Residue Changes in an Antibody Fv Directed against the Phycobilisome Degradation Protein NblA

The target was the phycobilisome degradation protein NblA from Cyanobacteriota, and the binder was an antibody Fv made of a heavy chain (HC) and a light chain (LC), each numbered sequentially from its first residue.

Target sequence (NblA): MIRIRNVVQEALSSGYLTVEAEEQLRKMLSQKYDLDDFKAFMSLQEAAMAGLVKQQSRELLRSP

Starting design (HC and LC): VH: EVKLEESGGGLVQAGGSMKLSCVASGFSFGSYFMNWVRQSPEKGLEWVAEIAPPLPGGATHYAESVKGRFSISRDDSRSTVYLQMNNLRAEDTGIYYCTRIDSDEYGNLHYWGQGTSVTVSS VL: DIVLTQSPASLAVSPGQRATISCRPSESVKVGGYDVLNWFQQKPGQPPKLLIYAASNRESGVPARFTGSGSGTDFSLNIHPMEEDDIAMYFCQQIRINPVTFGGGTKLEIK

Structures and outcomes alike were computed: each effect was read from a structure prediction model's score for the interface, and none was confirmed by experiment.

The first design carried the change HC proline 56 to phenylalanine, in the second CDR loop of the heavy chain. In the starting design, Pro56 packed against Leu25, Arg26, Leu29 and Phe41 of NblA, and its backbone formed a hydrogen bond to Arg26. The binder bearing this change was predicted to engage the target about as tightly as the starting design did, which therefore remained the baseline. Phe56 lay against NblA Glu22, Phe41, Leu44 and Gln45 instead, and the hydrogen bond to Arg26 was gone. The neighbouring HC Leu55 gained a backbone hydrogen bond to NblA Gln55 but no longer packed on Leu17. The larger aromatic ring probably found new apolar contacts that roughly offset those it gave up.

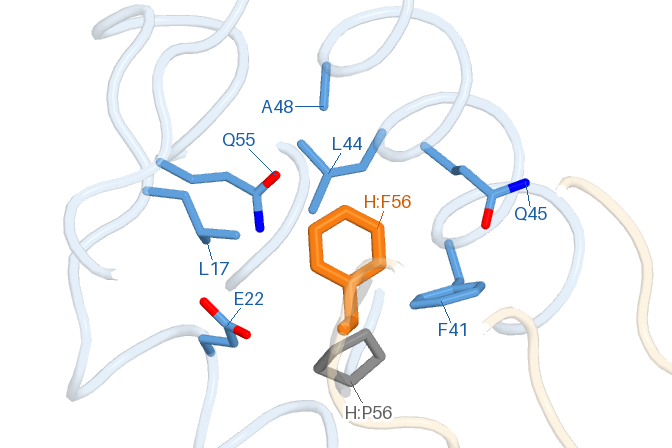
Close-up of HC proline 56 to phenylalanine, with the old side chain in gray, the new one in orange, and NblA residues Leu17, Glu22, Phe41, Leu44, Gln45, Ala48 and Gln55 in blue. In every panel, a dashed line is a polar contact in that particular model; the text goes by what most predictions agree on, which may be fewer bonds.

The next design changed HC glutamate 105 to isoleucine, in the third CDR loop of the heavy chain. Glu105 met the target through its backbone, which was hydrogen-bonded to NblA Lys39. The mutation was predicted to compromise affinity for the target, and the baseline was unchanged. The model did not settle on a reliable placement for this variant, so no new contacts could be read. Isoleucine removed a negative charge close to a lysine, which may have contributed, but the contact seen before the change did not involve the side chain, and the cause stayed open.

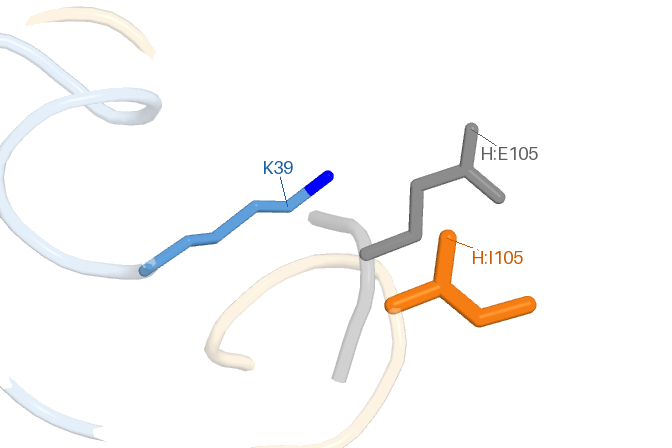
Close-up of HC glutamate 105 to isoleucine, with NblA residue Lys39.

In the same loop, HC serine 103 was changed to leucine. Ser103 was a small polar residue resting against NblA Met42. With leucine introduced, the predicted verdict for binding was impairment, and the baseline again stood. Here too the predicted pose was too uncertain for contacts to be assigned. Since leucine and methionine are both apolar, a mismatch in polarity seemed an unlikely cause; the greater bulk of leucine was the more plausible one.

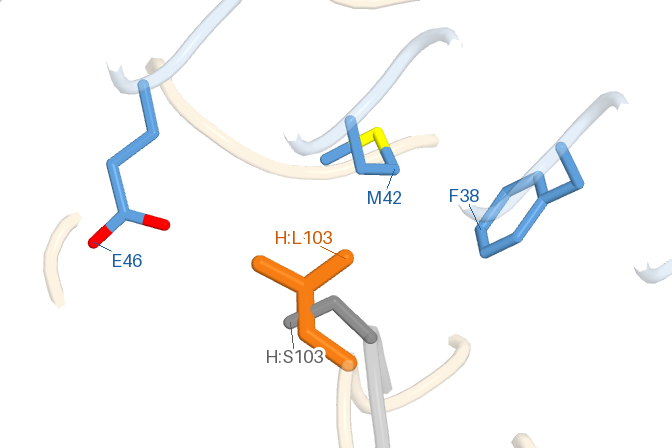
Close-up of HC serine 103 to leucine, with NblA residues Phe38, Met42 and Glu46.

The same position was then given a smaller side chain, HC serine 103 to alanine, again starting from the Ser103 that packed on NblA Met42. The variant's predicted affinity for the target was essentially maintained, and the baseline was kept. Ala103 made only slight contact with Met42. The serine hydroxyl therefore appeared dispensable, and the two results at this position together were consistent with a limit on size.

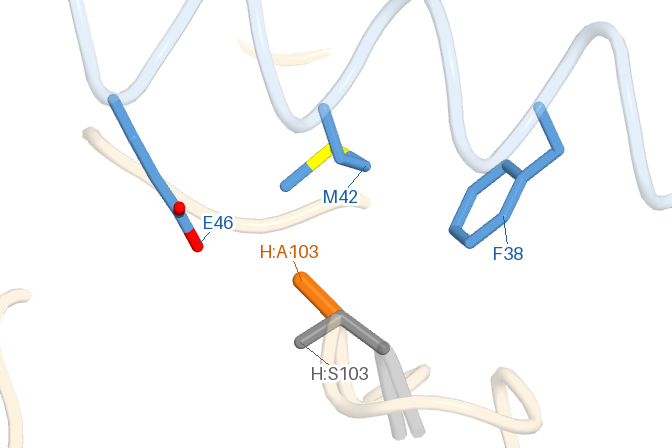
Close-up of HC serine 103 to alanine, with NblA residues Phe38, Met42 and Glu46.

Another design carried HC isoleucine 101 to tyrosine, also in the third heavy-chain CDR loop. Ile101 packed on NblA Phe38, a helical residue. In our computational screen, this change was predicted to leave binding about unchanged, and the baseline was retained. Tyr101 kept the contact with Phe38. Elsewhere, the side chain of HC His61 gained a hydrogen bond to the backbone of NblA Ser30, and LC Ile95 came to pack on Leu35. An aromatic ring can satisfy an aromatic neighbour much as an aliphatic side chain does, which probably explains why the exchange was tolerated.

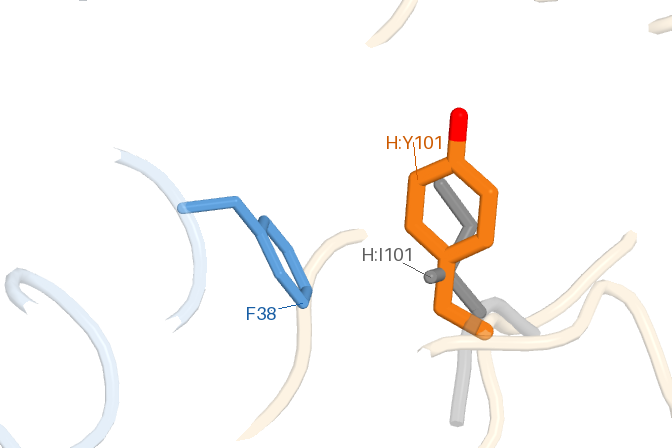
Close-up of HC isoleucine 101 to tyrosine, with NblA residue Phe38.

The following design returned to the second heavy-chain CDR loop with HC proline 56 to valine. The baseline still had Pro56, packed on NblA Leu25, Arg26, Leu29 and Phe41 and hydrogen-bonded through its backbone to Arg26. The binder bearing valine was predicted to engage the target more tightly than the baseline did, and it became the new baseline. Val56 packed on Glu22, Leu25 and Phe41 and preserved the backbone hydrogen bond to Arg26, while HC Leu55 gained one to Gln55. Valine is compact and apolar, which probably suited the side chains of Leu25 and Phe41.

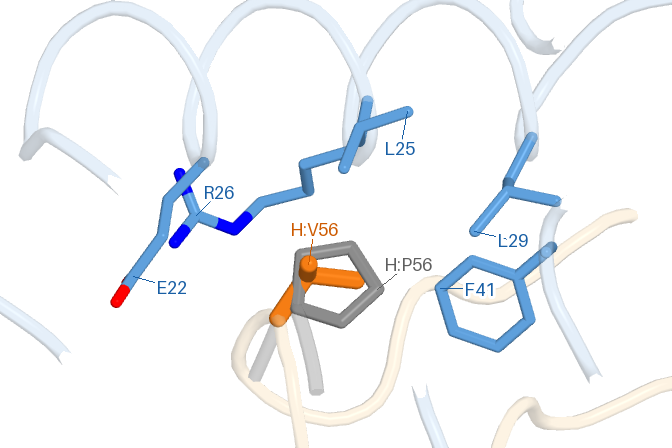
Close-up of HC proline 56 to valine, with NblA residues Glu22, Leu25, Arg26, Leu29 and Phe41.

From this baseline, HC valine 56 was changed to serine. The residue replaced was the one that packed on NblA Glu22, Leu25 and Phe41 and held Arg26 through its backbone. The mutation was predicted to compromise affinity for the target severely, and Val56 was kept. No trustworthy arrangement of the interface was obtained with Ser56. Proline, phenylalanine and valine had all presented apolar surface here, whereas serine is small and polar, so the loss of that surface was the likeliest reason.

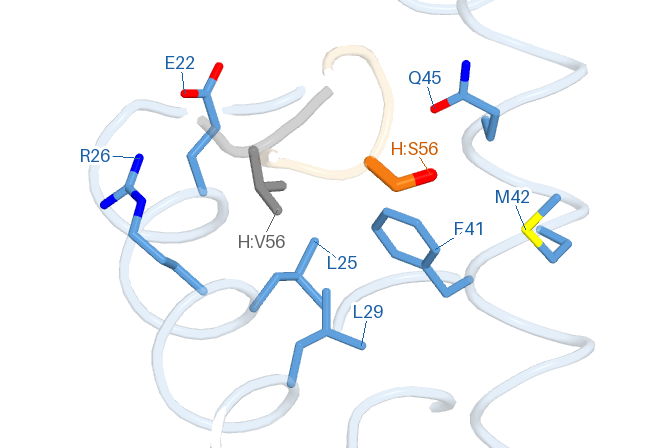
Close-up of HC valine 56 to serine, the variant laid onto the earlier design's pose, with NblA residues Glu22, Leu25, Arg26, Leu29, Phe41, Met42 and Gln45.

The next change was HC glutamate 50 to tryptophan, at the start of the same loop. Glu50 formed a hydrogen bond to NblA Tyr33, a loop residue. With tryptophan introduced, the predicted verdict for binding was impairment, and the baseline did not move. Trp50 packed on Leu29 and Tyr33, and HC Ser31 came to pack on Met49. The added packing evidently did not make up for what was lost, and the missing hydrogen bond to Tyr33 was a reasonable candidate.

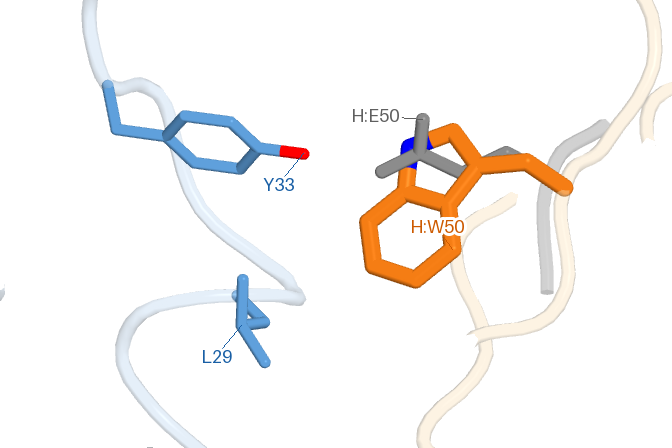
Close-up of HC glutamate 50 to tryptophan, with NblA residues Leu29 and Tyr33.

In the third heavy-chain CDR loop, HC aspartate 102 was changed to leucine. Asp102 sat at the edge of the interface and made only marginal contact with NblA Phe38. The variant's predicted affinity for the target was about the same, and the baseline was retained. Leu102 did pack on Phe38, as expected of an apolar side chain beside an aromatic one, and LC Ile95 packed on Leu35. These extra contacts brought no predicted benefit, and the contacts alone did not show why.

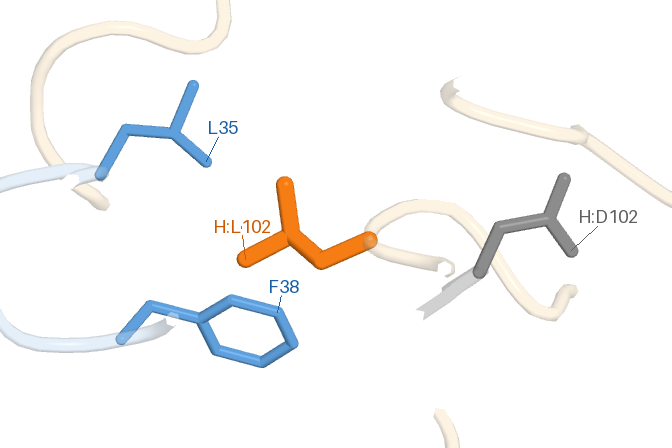
Close-up of HC aspartate 102 to leucine, the old binder laid onto the new pose, with NblA residues Leu35 and Phe38.

The same residue, with its marginal contact to NblA Phe38, was also changed from HC aspartate 102 to asparagine. In our computational screen, this was predicted to leave binding about unchanged, and the baseline stayed as it was. Asn102 made no lasting contact with the target. Asparagine is close to aspartate in size but uncharged, so the negative charge appeared to matter little at this position.

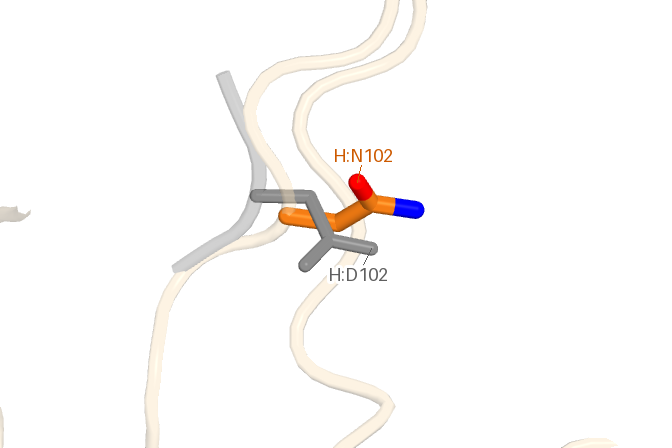
Close-up of HC aspartate 102 to asparagine, with no target residue close enough to be drawn.

A further design carried HC alanine 59 to tyrosine, near the end of the second heavy-chain CDR loop. Ala59 packed on NblA Arg26 and Leu29. The binder bearing tyrosine was predicted to engage the target far less tightly than the baseline did, and Ala59 was retained. The variant gave no dependable pose from which to read contacts. Tyrosine is much larger than alanine, and a lack of room beside the target helix was the probable reason.

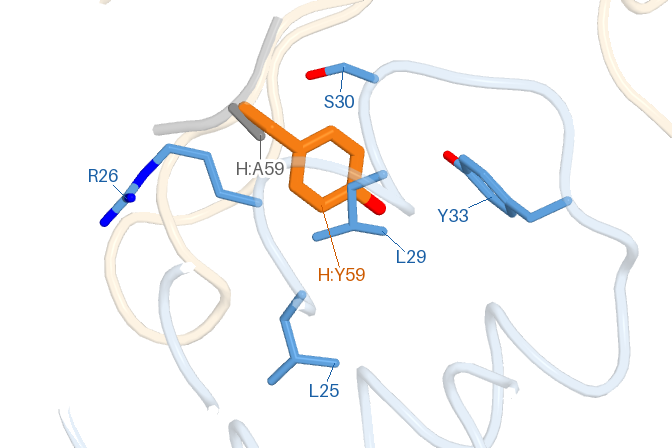
Close-up of HC alanine 59 to tyrosine, the variant laid onto the earlier design's pose, with NblA residues Leu25, Arg26, Leu29, Ser30 and Tyr33.

HC isoleucine 101, still packed on NblA Phe38 in the baseline, was next changed to tryptophan. The mutation was predicted to compromise affinity for the target, and Ile101 was kept. The model offered no firm placement of the variant. Tyrosine had been tolerated at this position, so aromatic character alone was unlikely to be the problem; the still larger side chain of tryptophan may have been.

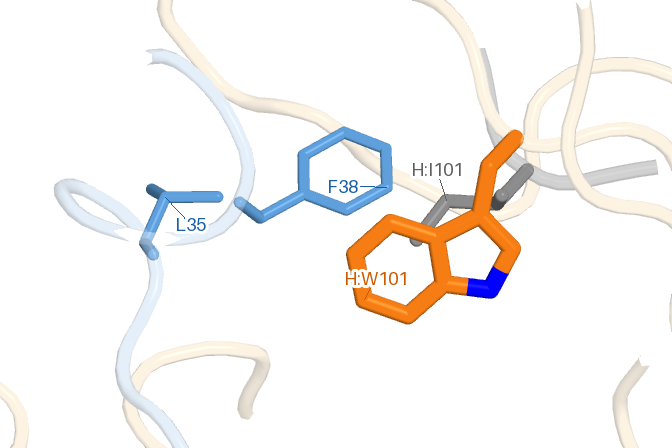
Close-up of HC isoleucine 101 to tryptophan, with NblA residues Leu35 and Phe38.

On the light chain, the change LC isoleucine 97 to glutamate was made in the third CDR loop. Ile97 packed on NblA Lys32 and Asp34, two loop residues of opposite charge. With glutamate introduced, the predicted verdict for binding was no clear change, and the baseline was retained. Glu97 packed on the same two residues and added a salt bridge with Lys32, while HC Val56 also packed on Arg26. The attraction to Lys32 may have been offset by repulsion from the nearby Asp34.

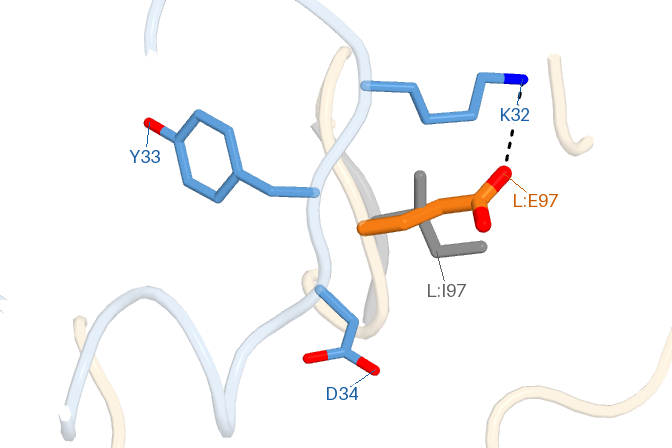
Close-up of LC isoleucine 97 to glutamate, with NblA residues Lys32, Tyr33 and Asp34.

The adjacent residue was then altered, LC asparagine 98 to threonine. The side chain of Asn98 was hydrogen-bonded to the backbone of NblA Gln31 and Tyr33, its own backbone was paired with that of Tyr33, and it packed on Lys32 and Tyr33. The variant's predicted affinity for the target increased, and the design became the new baseline. Thr98 kept the backbone pairing, the side-chain hydrogen bond to the backbone of Tyr33 and the packing on Tyr33, but lost its contacts with Gln31 and Lys32. HC Val56 gained packing on Arg26. With fewer direct contacts at position 98 itself, the list of contacts did not explain the gain.

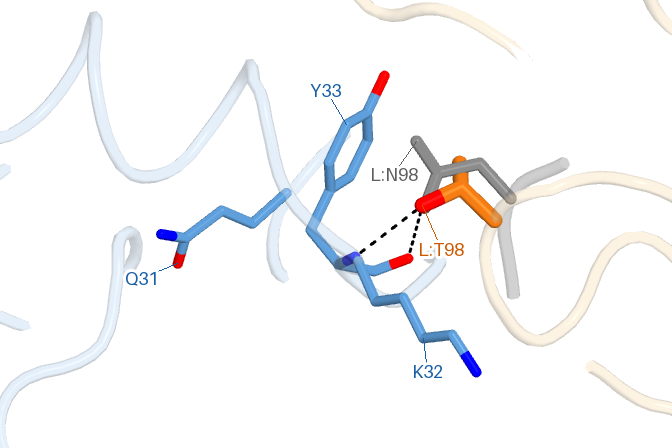
Close-up of LC asparagine 98 to threonine, with NblA residues Gln31, Lys32 and Tyr33.

From that baseline, HC proline 53 was changed to threonine, in the second heavy-chain CDR loop. Pro53 packed on NblA Phe41 and Gln45. In our computational screen, this change was predicted to strengthen binding, and the design replaced the baseline. Thr53 packed on Gln45 and formed a hydrogen bond to it, giving up Phe41. Around it, HC Val56 gained Leu29 and lost Glu22, HC Ala59 lost Leu29, and LC Val31 gained Asp36. Threonine can form a side-chain hydrogen bond where proline cannot, which probably suited the polar Gln45.

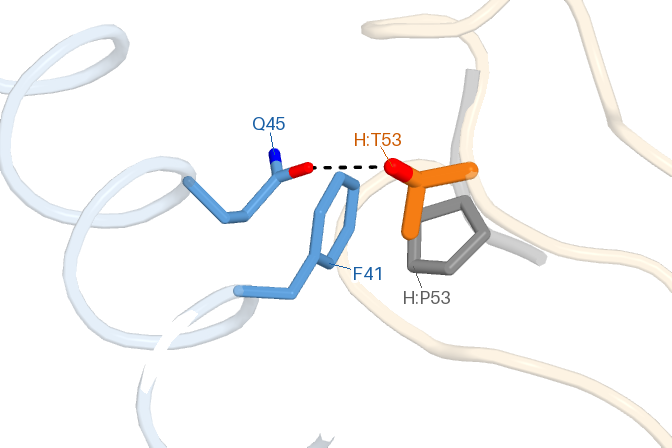
Close-up of HC proline 53 to threonine, with NblA residues Phe41 and Gln45.

This last design was the overall best. It combined HC proline 56 to valine, LC asparagine 98 to threonine and HC proline 53 to threonine, and was predicted to bind far more strongly than the starting design.

Final design (HC and LC): VH: EVKLEESGGGLVQAGGSMKLSCVASGFSFGSYFMNWVRQSPEKGLEWVAEIATPLVGGATHYAESVKGRFSISRDDSRSTVYLQMNNLRAEDTGIYYCTRIDSDEYGNLHYWGQGTSVTVSS VL: DIVLTQSPASLAVSPGQRATISCRPSESVKVGGYDVLNWFQQKPGQPPKLLIYAASNRESGVPARFTGSGSGTDFSLNIHPMEEDDIAMYFCQQIRITPVTFGGGTKLEIK

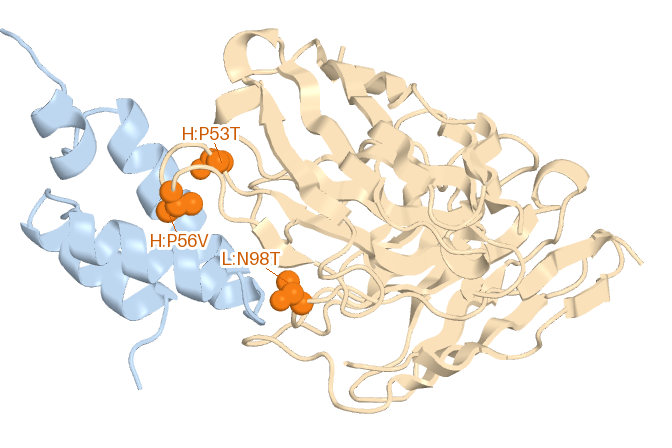
The whole final complex, with NblA in pale blue, the binder in pale orange, and the side chains that differ from the starting design as orange spheres.

Taken together, the predictions favored a binder that covered the apolar helical surface of NblA while holding the polar loop around Tyr33. In the final model, HC Phe33, Leu55, Val56 and Ile101 covered the first region, and LC Val31 and Val36 packed on Leu35; of these, only positions 56 and 101 were tested. Position 56 favored a compact apolar side chain: valine was preferred to proline, phenylalanine gave no gain over proline, and serine was strongly disfavored. Position 101 accepted isoleucine or tyrosine but not tryptophan. Small residues were favored at HC 59 and 103, where tyrosine and leucine respectively were predicted to be harmful.

Around the loop, the predictions favored keeping HC Glu50, with its hydrogen bond to Tyr33, and threonine at LC 98, although the reason for the latter remained unclear. At HC 53, threonine beside Gln45 was preferred to proline, on the strength of one comparison. HC Glu105 was best left in place, though only isoleucine was tried there. HC 102 and LC 97 tolerated changes of charge without clear gain, so new contacts there were no guarantee of tighter predicted binding. What the predictions advised against was bulk at tightly packed positions and the loss of apolar surface at HC 56.